Side-chain substitutions in a minibinder against the bacterial UPF0102 protein C4541_11815

Target, UPF0102 protein C4541_11815: MGLFNRKIGGFGEDIAEAFLKKKGYRILATNFYTPYGELDIIALEDDTLAFIEVKTRRTMKYDVPFASITEQKQKKIVRSALFYLSSCDIAFDEYRFDAVSIMFSRSGQCPNIEIIRNAFEAGEQVIL

Starting design, a 72-residue minibinder: DFRRRAARIRREFHEERERLIFQLLRELNEIRAKVPREERREANKRALRRIKRKFERLIAEFEEEMRRLRRQ

This is the structural model for those sequences.
């Protein structure tokens, strides 16, 4: 059993963190655990606080569109984010929920990385 | 009897925590809808401060109730 294979699960989050830093995000936390679930990355883009879900995929033989975050997952992310806000001292003008899509090619070591800003909004219906 | 009491204390804690989370979401959404962008930072800070105090009181009350139960 290869030790390096067991670390691939966190590899996408490391790539996302590095990419976000390169794009000017300031990383506040990674893998933040709450009673409602885990927040992958919490970061500031200027004065906007972003709660960022990392999705890794492999592009094989066909184009697969970015799958949206399910309503059940959105519910967990929003509750986790609000829990974070209730426990930390962070100043912000606005907050939002982003996603980072990382698509690994079959032959390349250069994944395609996309930031999807406002992947979903936190309405009361998402919490309910 | 101990399990029943503990379960009730935990249930009430979780219900109140959910209520505070909904309240925070409502207040932040209202600020976004009604407060000018340049004033939102301060408005958000005030809303968070109020909710934080409520969370702190809720947690303290829960811990005290569990502490009392364990003594029985």

The binder lays two helices across the target. The first meets target Pro35 and Tyr36, the helix bearing Arg79 and Leu82, and the region around Ile127. The second runs from target Leu85 and Ser86 along the loop containing Cys88 and Phe92 to an acidic patch of Asp47, Asp93 and Glu94. All structures and binding outcomes here are computational estimates, and none has been measured. Each variant is built on and compared with the working design, the best so far, and every substitution is in the binder.

The first variant is p.Ile21Leu/p.Arg41Lys/p.Lys52Arg. Ile21 rests against target Tyr36 and Leu82, Arg41 forms salt bridges with target Asp47 and Asp93, and Lys52 reaches target Ser86, Cys88 and Asp89. The predicted effect is positive, and this becomes the working design. Leu21 keeps the same partners, Lys41 keeps the Asp47 bridge, and Arg52 hydrogen-bonds to the backbone of target Leu85 and Cys88. Arginine may suit the exposed carbonyls at this helix end, although no substitution can be credited individually.

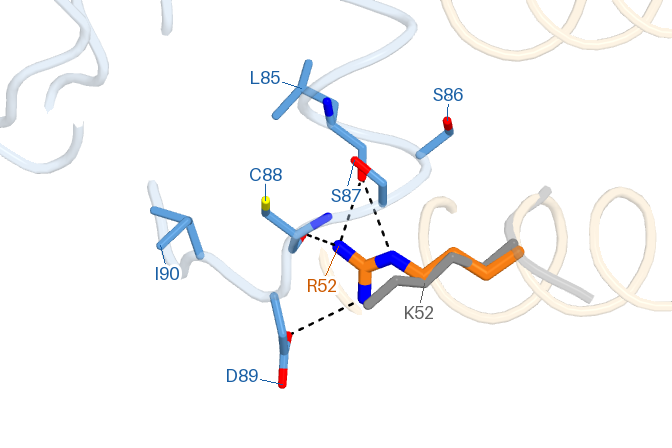
The p.Lys52Arg substitution beside target Leu85, Cys88 and Asp89, with the old side chain gray, the new one orange and target residues blue. Only one of the repeated predictions is pictured each time, with dashes for its possible hydrogen bonds; the text goes by what most predictions agree on, which may be fewer bonds.

In p.Glu18Thr/p.Arg37Tyr/p.Arg52Tyr, the replaced Glu18 contacts target Tyr36 and Arg79, Arg37 hydrogen-bonds to target Thr48 and pairs with Asp93, and Arg52 holds the backbone of target Leu85 and Cys88. Computed binding falls sharply. Thr18 and Tyr52 only graze the target, while Tyr37 hydrogen-bonds to Asp93 without offering it a charge. The loss of polar anchors at several sites probably adds up.

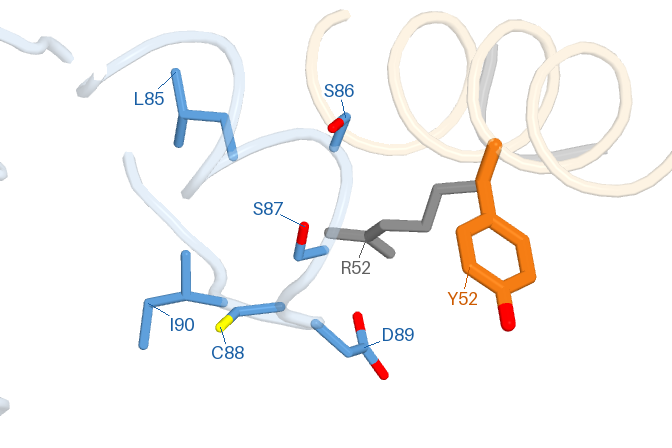
The p.Arg52Tyr substitution with target Leu85, Ser86 and Cys88.

Variant p.Leu21Met/p.Arg37Tyr changes the leucine lying on target Tyr36 and Leu82 and the arginine at target Thr48 and Asp93. It scores far below the working design. Met21 retains its partners and adds target Phe83, whereas Tyr37 again loses the Thr48 hydrogen bond and the salt bridge. Tyr37 is common to both steep declines, suggesting that the acidic patch favors a cation here.

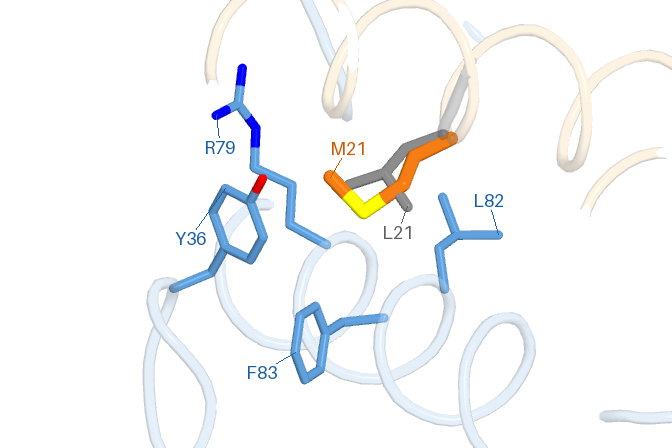
The p.Leu21Met substitution among target Tyr36, Leu82 and Phe83.

With p.Arg17Gln/p.Glu18Arg/p.Arg40Phe, the affected contacts are Arg17 with target Pro35 and Tyr36, Glu18 with target Tyr36 and Arg79, and Arg40 with target Asp93 and Glu94. The calculation disfavors the variant. Gln17 still hydrogen-bonds to Tyr36 but leaves Pro35, Arg18 brings positive charge close to Arg79, and Phe40 lies against the acids without a salt bridge. Poorer charge complementarity is a plausible cause.

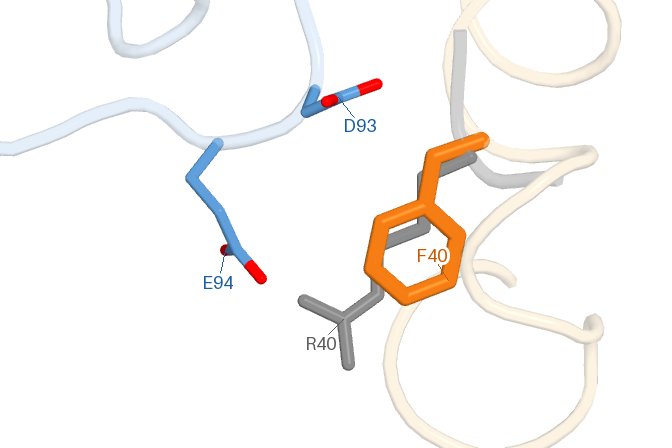
The p.Arg40Phe substitution next to target Asp93 and Glu94.

Variant p.Glu18Asp/p.Asn29Leu shortens the acid facing target Tyr36 and Arg79 and replaces an asparagine hydrogen-bonded to target Tyr95 and the Ala122 backbone. By the model it is more likely to bind, and both substitutions pass into the working design. Asp18 keeps only the Tyr36 hydrogen bond, and Leu29 settles against target Gly123. Since polar contacts are lost, the gain is not readily explained; leucine may extend the nonpolar face or stabilize the binder's helix.

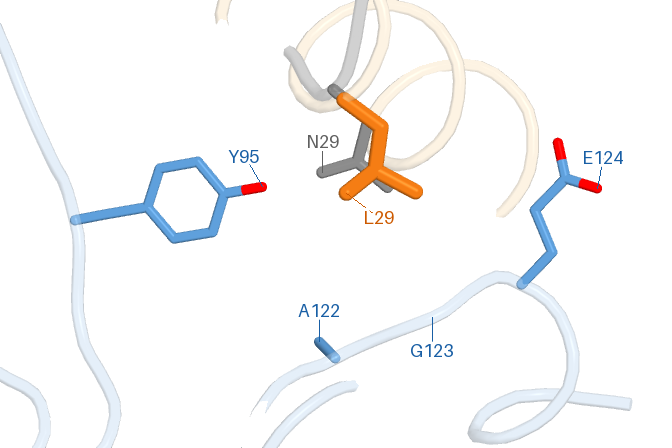
The p.Asn29Leu substitution near target Tyr95, Ala122 and Gly123.

In p.Phe22Met/p.Arg71Ala/p.Gln72Glu, only Phe22 starts with persistent contacts, to target Glu124, Ile127 and Leu128. Computed binding is essentially unchanged, so the working design stands. Met22 still covers Ile127 and Leu128, apparently an adequate replacement for the ring, and the terminal residues remain off the interface.

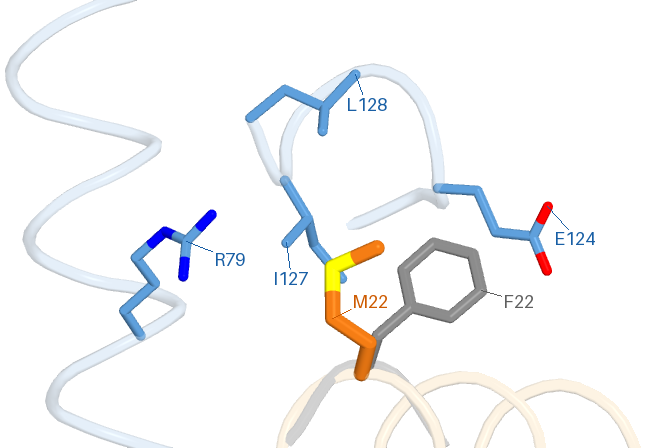
The p.Phe22Met substitution beside target Glu124, Ile127 and Leu128.

Variant p.Arg3Glu/p.Leu48His alters an arginine away from the interface and the leucine seated on target Leu85 and Phe92. The predicted effect is strongly negative. His48 leaves both partners and hydrogen-bonds to the backbone of target Cys88 and Ile90, while binder Arg37 loses its hold on target Thr48 and Asp93. The new bonds seem a poor exchange for hydrophobic packing.

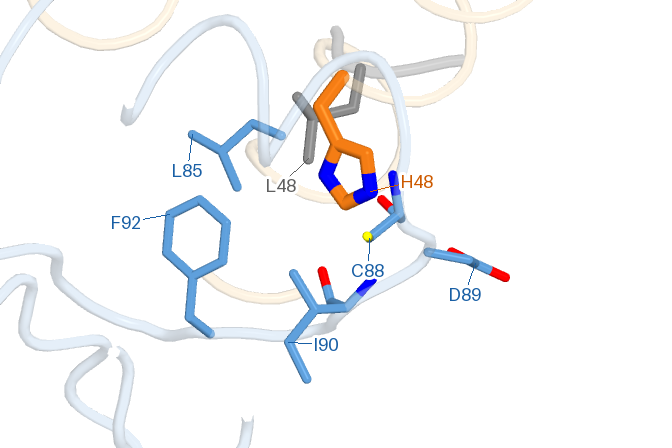
The p.Leu48His substitution with target Leu85, Cys88, Ile90 and Phe92.

Variant p.Ala7Arg/p.Leu48His/p.Phe55Val combines the same change at target Leu85 and Phe92 with changes to Ala7, which has no lasting contact, and Phe55, which leans on target Ser86. Computed binding goes down. His48 hydrogen-bonds to the target backbone but again leaves Phe92, Val55 scarcely reaches Ser86, and binder Arg52 loses its backbone bonds. Reduced nonpolar cover probably contributes, though the contacts do not explain why this decline is milder.

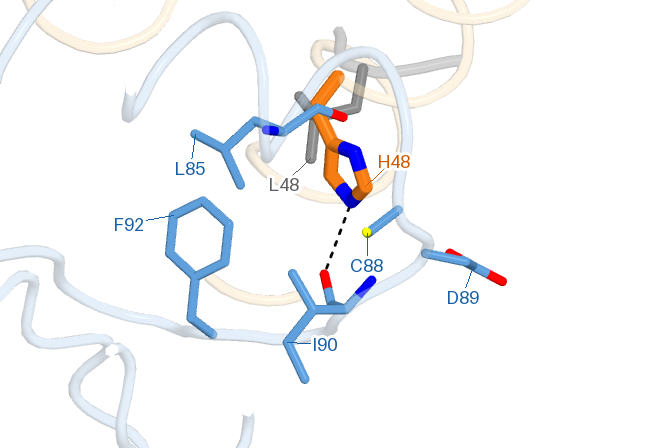
The p.Leu48His substitution near target Leu85, Asp89, Ile90 and Phe92.

In p.Lys45Arg/p.Arg46Ala/p.Leu48His, Lys45 and Arg46 have no consistent partners, while Leu48 lies on target Leu85 and Phe92. The variant is much less likely to bind, by the model. Arg45 and Ala46 gain nothing. His48 loses Phe92 and bonds to the backbone of target Leu85 and Cys88 in place of binder Arg52, so it may be competing with an existing anchor.

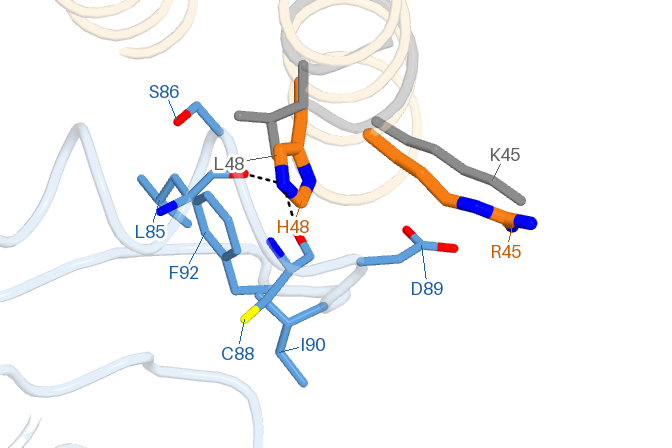
The p.Leu48His and p.Lys45Arg substitutions beside target Leu85, Cys88, Asp89 and Phe92.

Variant p.Arg17Gln/p.Leu24Gln/p.Leu25Thr replaces the arginine at target Pro35 and Tyr36 and the leucines on target Leu82, of which Leu25 also meets Ile127. The calculation strongly disfavors it. Gln24 hydrogen-bonds to the Leu82 backbone, but Gln17 and Thr25 make only glancing contact. Polar side chains presumably fail to bury the nonpolar surface around Leu82, although Gln17 may share the cost.

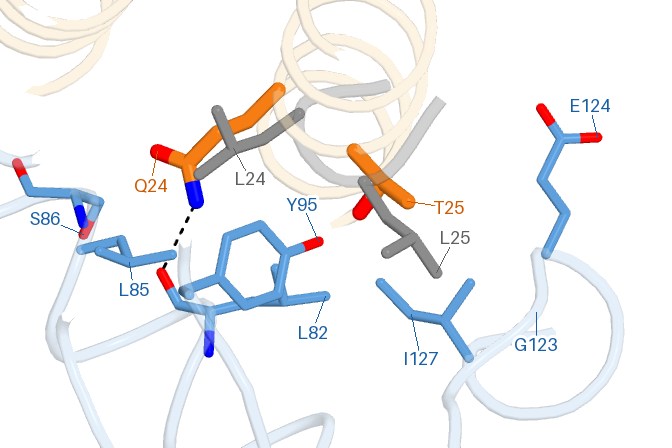
The p.Leu25Thr and p.Leu24Gln substitutions with target Leu82, Ser86 and Ile127.

Variant p.Arg40Lys/p.Arg52Lys exchanges arginines that form salt bridges with target Glu94 and Asp89, respectively, the latter also holding the backbone of Leu85 and Cys88. It scores level with the working design and is not retained. Lys40 preserves its bridge, and Lys52 keeps just the Cys88 bond. Either basic residue seems acceptable, which cautions against attributing the first variant's gain to Arg52 alone.

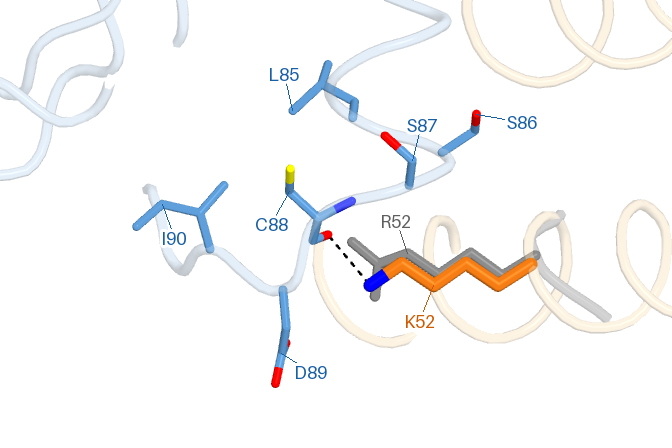
The p.Arg52Lys substitution beside target Leu85, Cys88 and Asp89.

In p.Asn44Leu/p.Leu48Tyr, both original residues touch target Phe92, with Asn44 hydrogen-bonded to its backbone and Leu48 also meeting target Leu85. Computed binding drops steeply. Leu44 stays against Phe92 but cannot make the hydrogen bond, and Tyr48 keeps the leucine's partners. The backbone may be left unsatisfied, or the ring may be too bulky; the variant cannot separate these explanations.

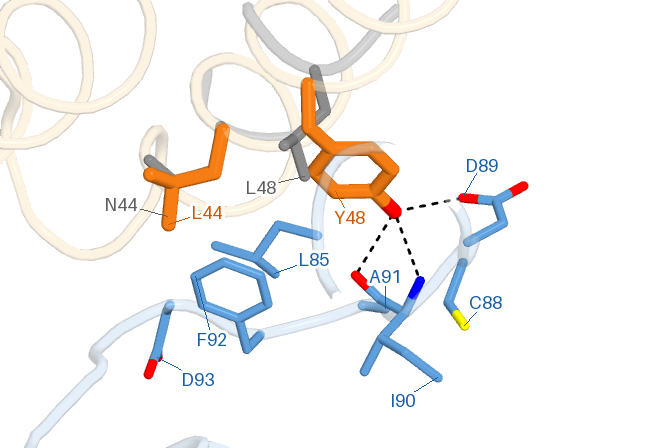
The p.Leu48Tyr and p.Asn44Leu substitutions with target Leu85, Phe92 and Asp93.

Variant p.Phe22Met/p.Arg26Gly/p.Lys45Arg alters the ring on target Glu124, Ile127 and Leu128, an arginine that brushes Glu124, and a lysine without a stable partner. The predicted effect is neutral, and nothing is carried forward. Met22 retains Ile127, while Gly26 and Arg45 add no contact of note. Covering Ile127 may be all that position 22 needs to do.

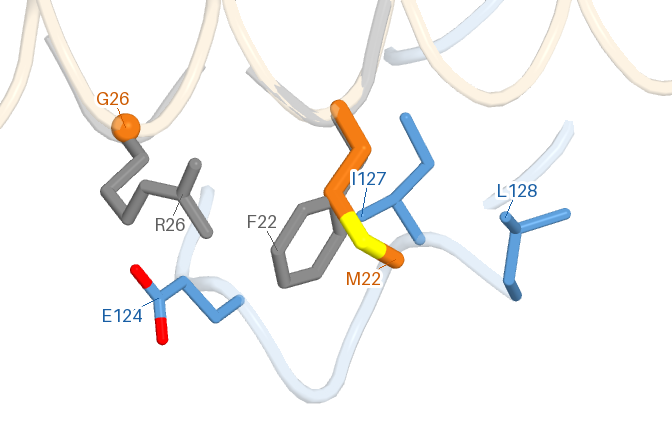
The p.Phe22Met and p.Arg26Gly substitutions near target Glu124, Ile127 and Leu128.

Variant p.Glu15Arg/p.Phe62Tyr changes residues that do not regularly touch the target. The calculation neither favors nor disfavors it, and the working design stays. Both replacements remain outside the interface, which probably explains why even a charge reversal is tolerated.

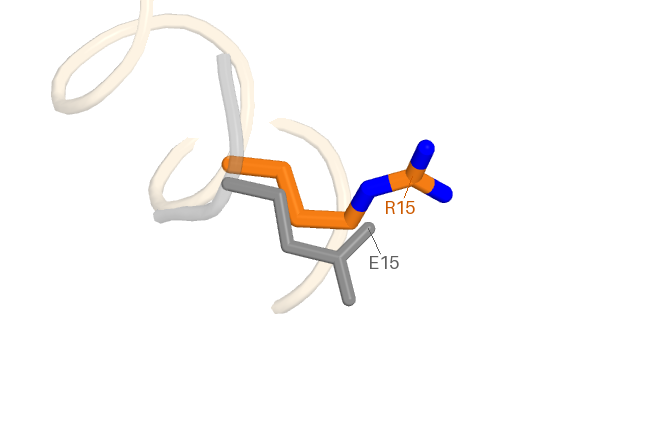
The p.Glu15Arg substitution, with no target residue near enough to be drawn.

Variant p.Lys45Arg/p.Leu48His again replaces the unpartnered lysine and the leucine on target Leu85 and Phe92. It scores far below the working design. Arg45 now forms a salt bridge with target Asp89, and His48 bonds to the backbone of Leu85 and Cys88, but the Phe92 contact is gone. Every His48 variant has lost that contact, making it a likely source of the penalty.

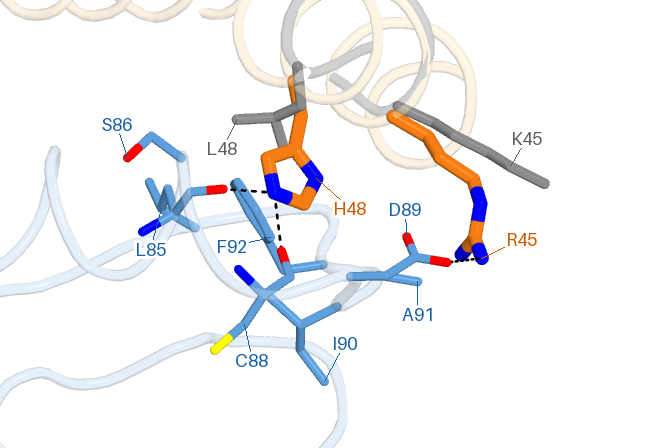
The p.Leu48His and p.Lys45Arg substitutions with target Leu85, Cys88, Asp89 and Phe92.

In p.Phe22Met/p.Lys45Arg, the same lysine changes alongside the ring on target Glu124, Ile127 and Leu128. Computed binding holds steady, and the variant is not adopted. Met22 covers Ile127 and Leu128, and Arg45 finds no lasting partner. Because Arg45 appears harmless here, the preceding decline most likely belongs to His48.

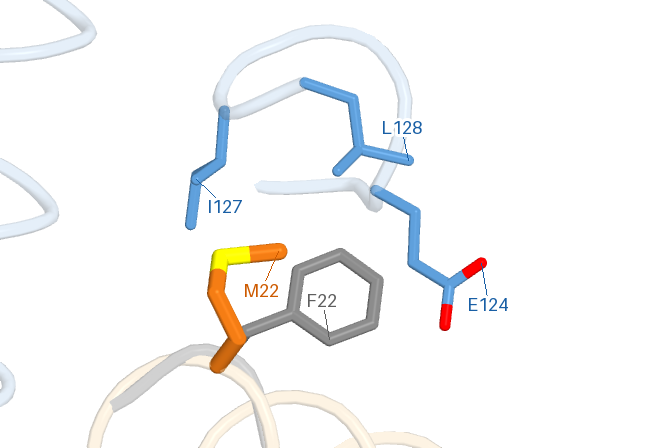
The p.Phe22Met substitution against target Ile127 and Leu128.

Variant p.Leu25Ile/p.Arg26Ile/p.Arg52Asn affects the leucine spanning target Leu82 and Ile127, the arginine skimming target Glu124, and the arginine at target Leu85, Ser86, Cys88 and Asp89. The predicted effect is negative. Ile25 loses Ile127, Ile26 has no regular contact, and Asn52 keeps Ser86 and Cys88 but loses Leu85 and Asp89. Shorter reach at position 25 and lost charge at position 52 may both contribute.

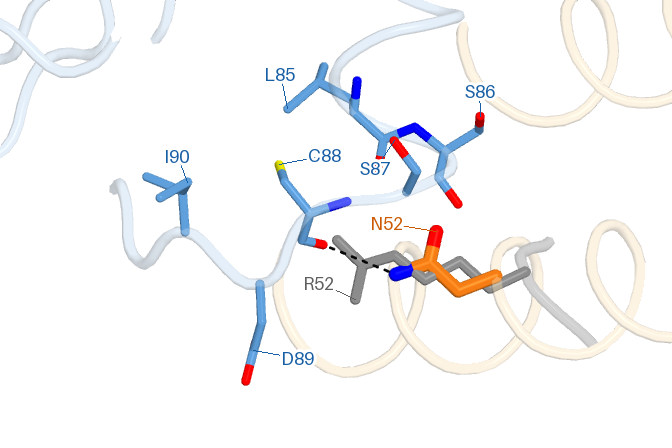
The p.Arg52Asn substitution beside target Ser86, Cys88 and Asp89.

The best design overall is therefore p.Glu18Asp/p.Ile21Leu/p.Asn29Leu/p.Arg41Lys/p.Lys52Arg, which scores above the starting design and has a confidently predicted interface.

Final design: DFRRRAARIRREFHEERDRLLFQLLRELLEIRAKVPREERKEANKRALRRIRRKFERLIAEFEEEMRRLRRQ

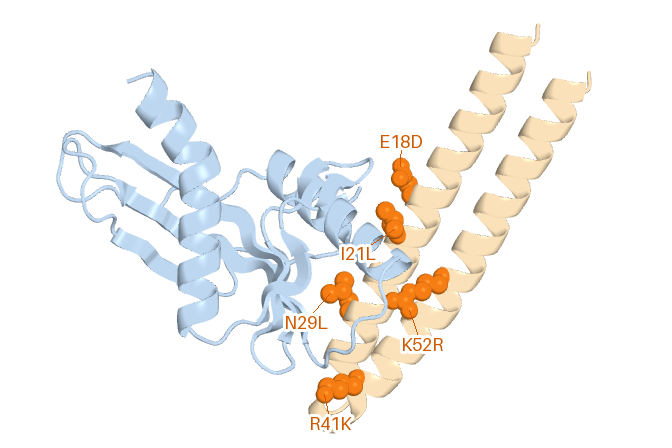
The final complex, with the target pale blue, the binder pale orange and side chains that differ from the start as orange spheres.

The predictions favor a nonpolar face on the first helix, with binder Leu21, Leu24 and Leu25 around target Leu82, Leu28 on Tyr95, Leu29 on Gly123, and phenylalanine or methionine at position 22 over Ile127. Beside it, binder Arg17 and Asp18 hydrogen-bond to target Tyr36. On the second helix, the best-supported preference is for Leu48 against target Leu85 and Phe92, with Asn44 nearby bonding to the Phe92 backbone. Basic side chains at binder positions 32, 37, 40 and 41 complement target Asp47, Asp93 and Glu94, and arginine or lysine at position 52 reaches the Cys88 backbone.

The calculations argue most consistently against histidine at position 48 and tyrosine at position 37. With less certainty, because the substitutions came in groups, they also disfavor polar residues over target Leu82, positive charge near target Arg79, uncharged residues at positions 40 and 52, and leucine at position 44 combined with tyrosine at 48. Added hydrogen bonds or salt bridges are not predicted to compensate for lost hydrophobic packing at target Phe92.